# Designing a minibinder for single-stranded DNA-binding protein

The target is single-stranded DNA-binding protein from Enterobacteriaceae.

Target sequence: MAKGINRVTLVGYLGQEPKIFREAEIAVAKLSLATSEEWTDKLTGEEKKQTEWHHVTLFGKLADVAEKFLHTGSLIFVEGQLQTHRWKDQSDIERYTTEIVVKHGGTMQMLGQATGTQSELLASSPIDFDEDA

Starting binder sequence: GARELRALVRAFDRNPDDRRLFARVIRLLRELLREAERRGDPAYDEYEDLVYRIMRDGFYVFYERREARQ

Computed backbone of the complex, before any changes:
Amino acid sequence: MAKGINRVTLVGYLGQEPKIFREAEIAVAKLSLATSEEWTDKLTGEEKKQTEWHHVTLFGKLADVAEKFLHTGSLIFVEGQLQTHRWKDQSDIERYTTEIVVKHGGTMQMLGQATGTQSELLASSPIDFDEDA
Amino acid sequence: GARELRALVRAFDRNPDDRRLFARVIRLLRELLREAERRGDPAYDEYEDLVYRIMRDGFYVFYERREARQ
């Protein structure tokens, strides 16, 4: 009995190099993906940005693609599902992680490619990325 | 087979820090997935969900923690 829709689509920039983990030829890639909104404050004329960071998990062939072709600053489209899982760290502290998981029925696509230039504006800053200027 | 898989998964769940056990579980799942895909076996979805869960657990234990497991 299935109820509701659990589907997330995002277009955004990678904030760091993909983290790749492999065992027995099965690959997992974890991505940190930034999406931003920009607007002009109509009272001050000041430009404003708001950035949200998303955890994206890829499996199998898409993880292979991420390892080979994705880098900090890559622009991608993803379609997947929200999944929250609980785990305990080595100090027995309960932790919760919400991810966008790309499984069967989902996708990841590279959008445009920077040749010779990559954005390094990550961590605590919004990404201001120009494709090949 | 499936009986061996269940035993290994239970053993891994009781001792998730065991890198060799983790590798054995994933290797068996890979083989079962390939077989299930070739045959069109509906168990494929079950094996795939197990792969996702166990690889996720291994990622946290063996990659993100980066403690005495290197």

Every statement about binding rests on a predicted interface, with structures and outcomes alike computed rather than measured.

## Helix 3 and the target's strands

Q: The starting binder is the first template. Its F22 touches target F21 and E23, its Y60 touches target W87, and its E67 has no steady partner. What follows from F22Y, Y60K and E67P?

A: The edits are expected to reduce affinity and are dropped. Binder Y22 and K60 keep the same partners. Lysine may cover the target's tryptophan less well than a ring does, and proline may disturb the end of helix 3.

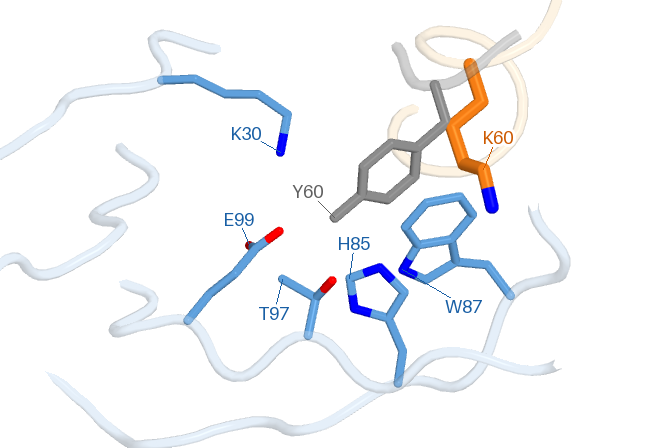
Y60K near target H85, W87 and E99, with the old side chain gray, the new one orange and target residues blue. The close-ups each come from a single predicted structure, whose polar contacts are dashed; the text goes by what most predictions agree on, which may be fewer bonds.

Q: Binder I26 meets target E23 and I26, binder F59 meets target K19, F21 and K30, and binder Y60 meets target W87. How do I26L, F59Q and Y60W fare?

A: They are expected to hurt, so the template stays. Binder L26 and W60 retain their neighbours, but Q59 reaches only target K30. Losing the ring against target F21 is a plausible cost.

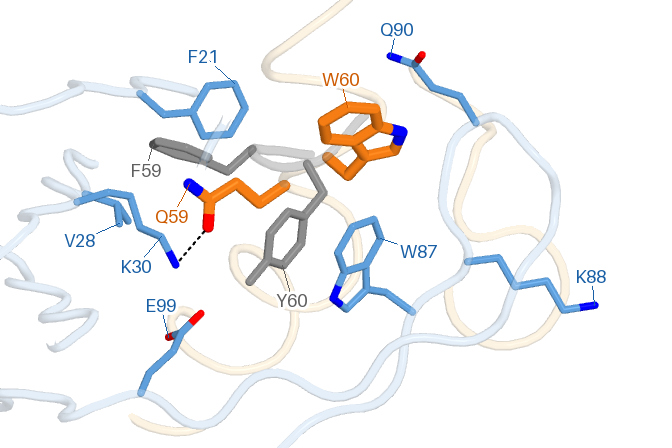
F59Q and Y60W with target F21, K30 and W87.

Q: Binder R56 rests on target H85, and binder F59 on target K19, F21 and K30. What do R56Q and F59W do?

A: This pair is expected to enhance affinity and enters the template. Binder Q56 hydrogen-bonds to target K30 and touches target F59, while binder W59 keeps the old partners. A neutral amide probably suits the nearby lysine better than arginine does, and the larger ring may bury more surface. Either edit could supply the gain.

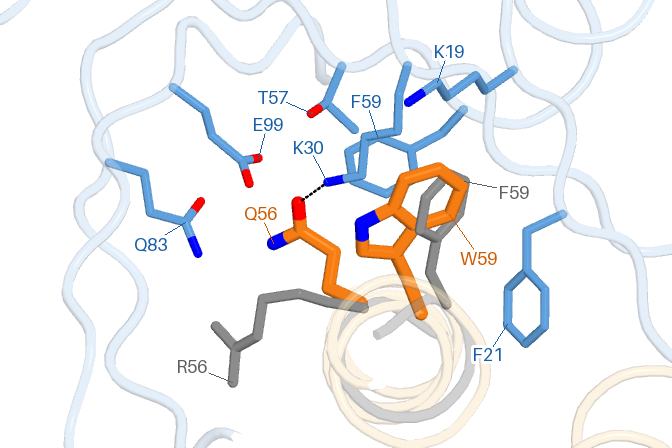
F59W and R56Q among target K19, F21, K30 and F59.

## Both helices around target F21 to I26 and H104

Q: On helix 2, binder R30 forms a salt bridge with target E25, hydrogen-bonds to the target A24 backbone and touches target I26. On helix 3, F62 grazes target F21, and binder R65 touches target D89. What comes of R30H, F62A and R65A?

A: A large loss of affinity is expected, and the template is unchanged. Binder H30 touches target E25 and I26 without the salt bridge or hydrogen bond. Binder A62 meets target F21, and binder A65 has no steady partner. Removing positive charges beside acidic target residues may explain the loss.

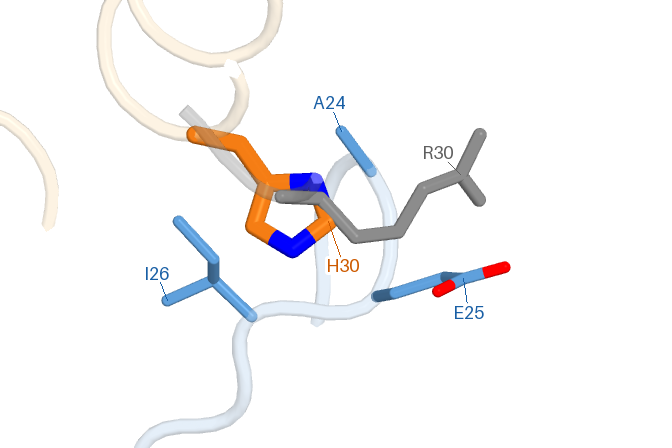
R30H beside target A24, E25 and I26.

Q: Also on helix 2, binder R19 forms a salt bridge with target E23, and binder F22 lies against target F21 and E23. What about R19K and F22M?

A: The edits are expected to hurt and are set aside. Binder K19 keeps the salt bridge and M22 the same neighbours, so these contacts do not explain the result. Elsewhere, binder V51 loses touch with target I26.

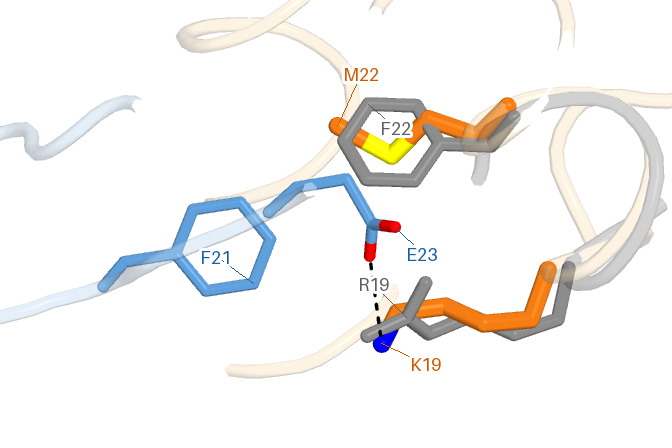
F22M and R19K facing target F21 and E23.

Q: On helix 3, binder E48 hydrogen-bonds to target H104, and binder G58 just reaches target F21. How do E48D and G58S compare?

A: They are expected to reduce affinity sharply, and neither is kept. Binder D48 preserves the hydrogen bond and S58 sits against target F21, leaving the size of the loss unexplained. Binder R30 and M55 each lose a contact, which may reflect a shift in fit.

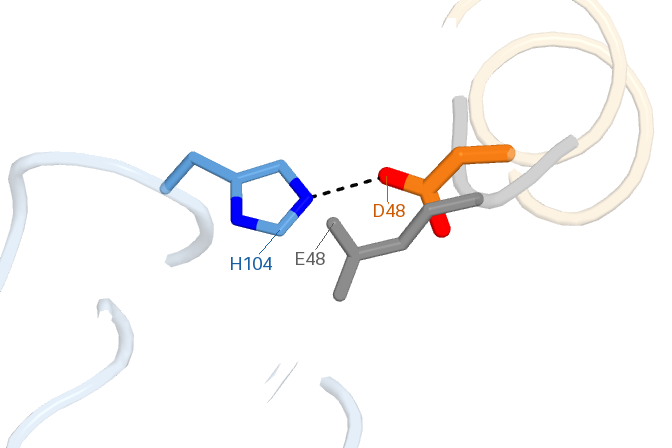
E48D next to target H104.

Q: Binder R19 pairs with target E23, binder F22 contacts target F21 and E23, and binder R27 brushes target A24. What happens with R19P, F22L and R27K?

A: Reduced affinity is expected, so the template stands. Binder P19 loses the salt bridge, while L22 and K27 keep the earlier contacts. Proline lacks both the charge and a backbone hydrogen-bond donor, so it may weaken the interface and helix 2 together.

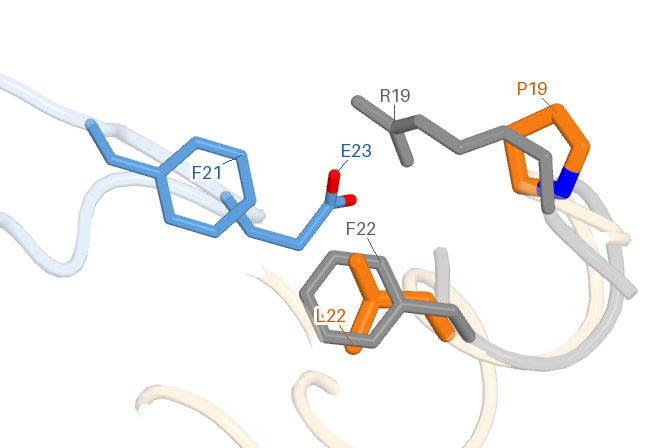
F22L and R19P with target F21 and E23.

Q: Binder I26 sits against target E23 and I26, and binder Y63 against target K19. What is the effect of I26M and Y63H?

A: Affinity is expected to stay about the same, and the template is retained. Binder M26 keeps the same partners, while H63 only skims target K19 and F21. Methionine seems an adequate hydrophobic substitute, and the tyrosine contact may contribute little.

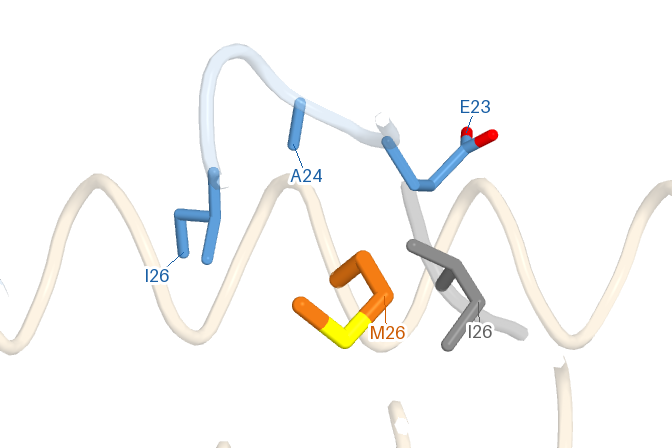
I26M near target E23, A24 and I26.

Q: Along helix 3, V51 touches target I26, binder D57 hydrogen-bonds to target H85, and binder E64 touches target W87. Where do V51W, D57G and E64V lead?

A: They are expected to hurt considerably and are discarded. Binder W51 touches target I26 and F59, binder G57 loses the hydrogen bond, and V64 stays on target W87. The bulky tryptophan may displace binder I26, which parts from target I26, and glycine may loosen the helix.

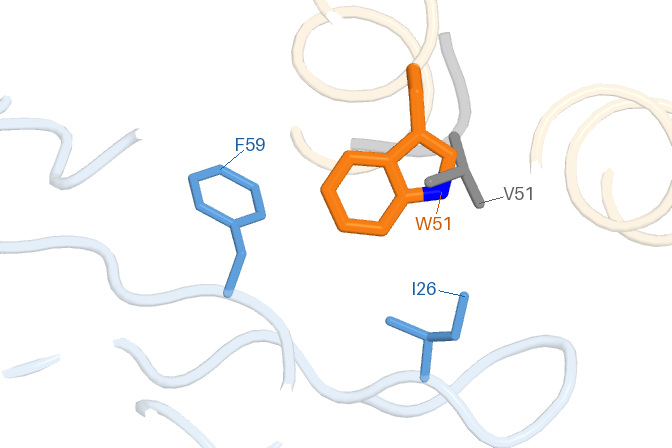
V51W beside target I26 and F59.

## The target surface from Q83 to E99

Q: In the template, Y60 contacts target H85, W87 and T97 and hydrogen-bonds to target E99. Binder R65 touches target D89, while binder R69, in a loop, has no steady partner. What do Y60W, R65L and R69F bring?

A: The edits are expected to reduce affinity greatly and are not kept. This design cannot be placed reliably on the target, so its contacts are unknown. Possibly tryptophan cannot replace the tyrosine's fit and hydroxyl group, or the charge near target D89 is missed.

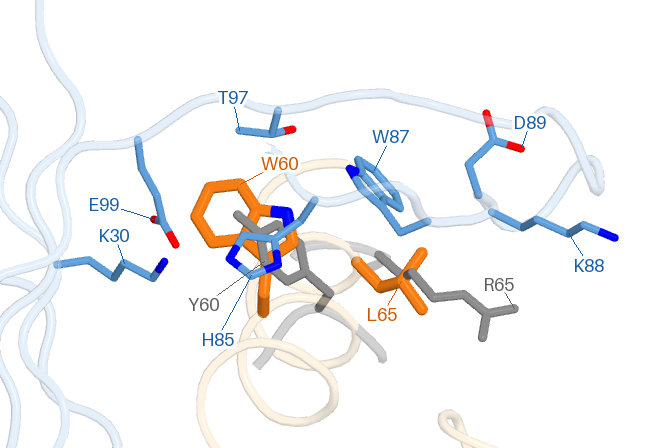
Y60W and R65L with target H85, W87, D89 and E99.

Q: Binder R27 grazes target A24, binder Q56 hydrogen-bonds to target K30 and touches target F59, and binder R65 meets target D89. How does a design with R27Y, Q56R and R65I fare?

A: A steep fall in affinity is expected, leaving the template in place. Binder Y27 still grazes target A24, and binder I65 moves to target Q90. Binder R56 trades its partners for a hydrogen bond to target Q83 and contact with target H85. Repulsion from target K30 may turn the arginine away.

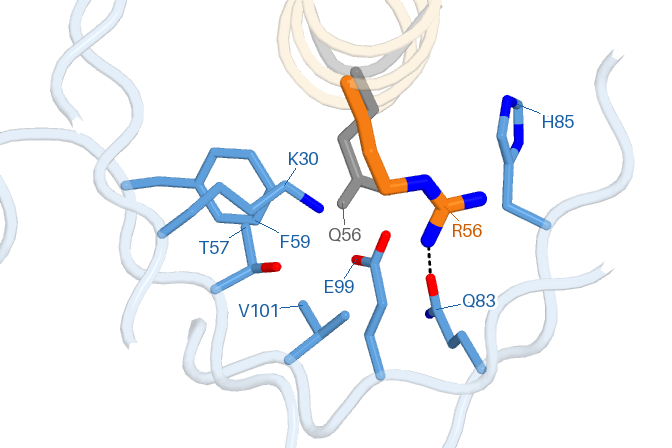
Q56R among target K30, F59, Q83 and H85.

## Target E23 and the patch around target F59

Q: Binder R19 has its salt bridge to target E23, and binder F22 covers target F21 and E23. What results from R19E and F22T?

A: This pair is expected to hurt and is left behind. Binder E19 hardly reaches target E23, and binder T22 loses target F21. Facing like charges and a smaller hydrophobic surface are both likely costs.

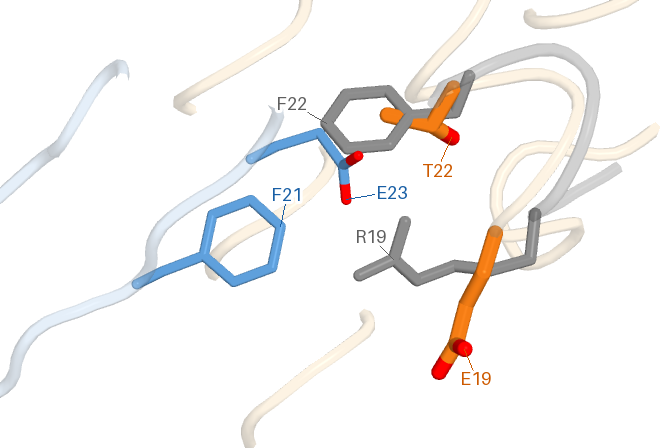
F22T and R19E opposite target F21 and E23.

Q: Binder V51 contacts target I26, and binder Y52 contacts target F59. What changes with V51A and Y52F?

A: Enhanced affinity is expected, and this design becomes the template. Binder A51 only brushes target I26 and F59, while binder F52 nestles among target V28, T57, F59, V101 and K103. Without its hydroxyl, the ring probably settles more easily into this largely nonpolar patch, and alanine may give it room. Neither edit is tested alone.

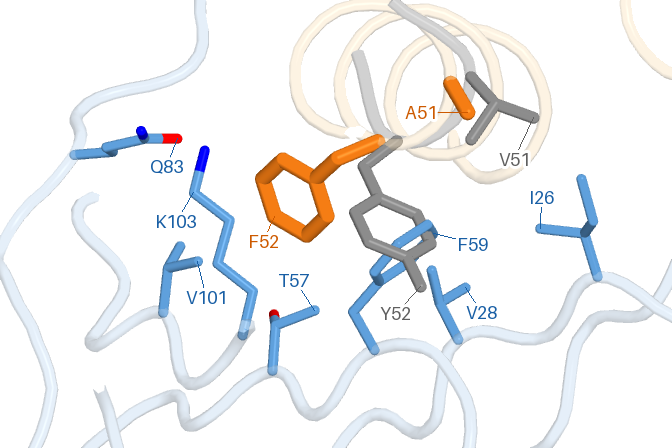
Y52F and V51A with target I26, V28, T57, F59 and V101.

## Helix 3 between target F21 and W87

Q: Binder A23, on helix 2, lightly touches target E23, and binder D57 hydrogen-bonds to target H85. What do A23N and D57Q do?

A: They are expected to reduce affinity, so neither is adopted. Binder N23 remains a marginal contact, while Q57 hydrogen-bonds to target H85 and adds contact with target W87. These contacts do not explain the decline, though packing lost at binder I26, F62 and E64 may contribute.

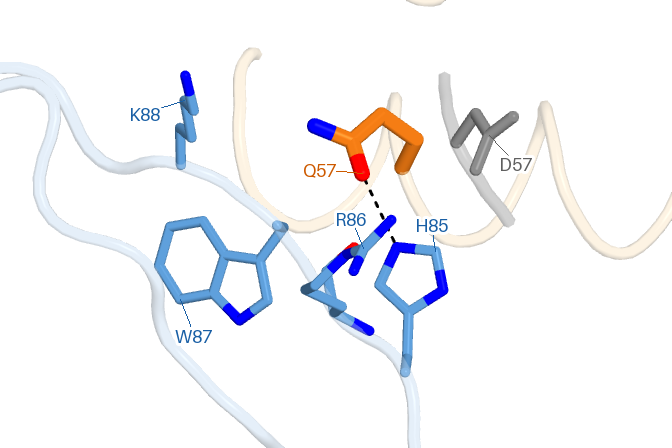
D57Q near target H85 and W87.

Q: Binder L28 has no steady partner, Y63 lies on target K19 and F21, and binder E64 lies on target W87. What follows from L28A, Y63E and E64L?

A: The edits are expected to help, and all join the template. Binder A28 stays off the interface, and E63 keeps only target F21. Binder L64 touches target W87, F129 and D130, and binder W59 also reaches target F129. Leucine may extend a hydrophobic cluster, though its share of the gain is not isolated.

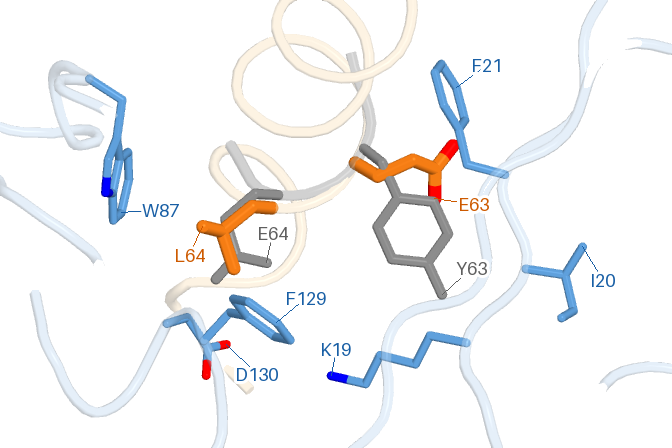
E64L and Y63E among target K19, F21, W87, F129 and D130.

Q: Binder R19 pairs with target E23, binder Q56 hydrogen-bonds to target K30 and E99, and binder E63 touches target F21. How do R19Y, Q56R and E63Y turn out?

A: They are expected to hurt greatly, and the template holds. Binder Y19 replaces the salt bridge with a hydrogen bond, and Y63 regains target K19. Binder R56 again turns to target Q83 and H85, while binder L64 loses target F129. Giving up the salt bridge and the glutamine's hydrogen bonds probably contributes.

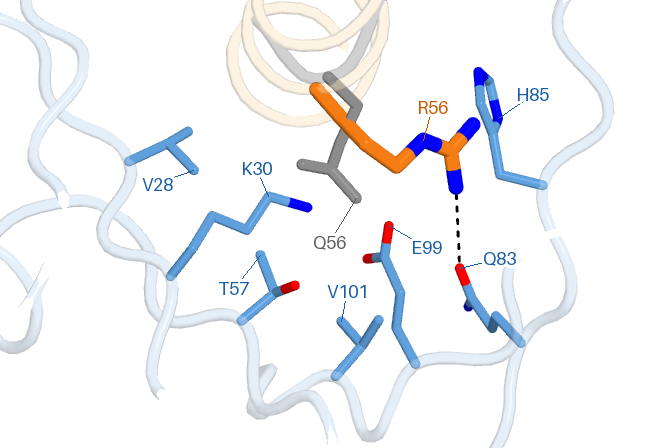
Q56R with target K30, Q83, H85 and E99.

## The whole interface

The best design carries L28A, V51A, Y52F, R56Q, F59W, Y63E and E64L, which together are expected to enhance affinity greatly over the start.

Final sequence: GARELRALVRAFDRNPDDRRLFARVIRALRELLREAERRGDPAYDEYEDLAFRIMQDGWYVFELRREARQ

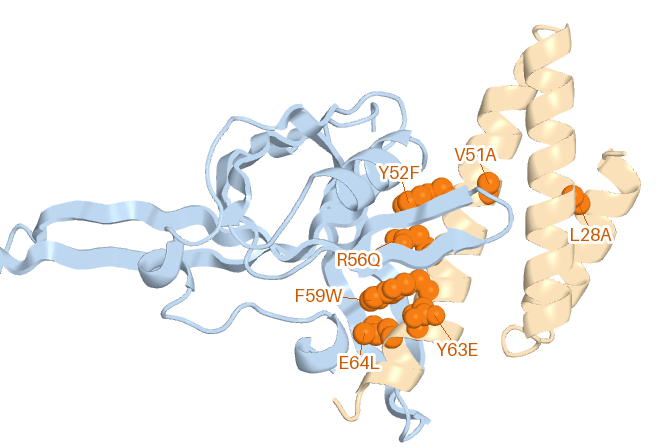
The final complex, with the target pale blue, the binder pale orange and side chains that differ from the start as orange spheres.

Because the edits come in groups, preferences at single positions are inferences. On helix 3, the predictions favor a hydrophobic face: phenylalanine at 52 against target V28, F59 and V101, a small neighbour at 51, tryptophan at 59 on target F21, and leucine at 64 by target W87 and F129. Binder M55, never edited, lies against target F21 and I26. Among polar contacts, they favor glutamine at 56 for target K30 and E99, aspartate at 57 for target H85, and tyrosine at 60 for target E99.

On helix 2, they favor phenylalanine at 22, a hydrophobic residue at 26, and arginines at 19 and 30 near the target's acidic E23 and E25.

Designs predicted to bind less well include those that restore arginine at 56, put tryptophan at 51, replace binder Y60 or R65, combine E48D with G58S, or introduce proline or glycine into a helix.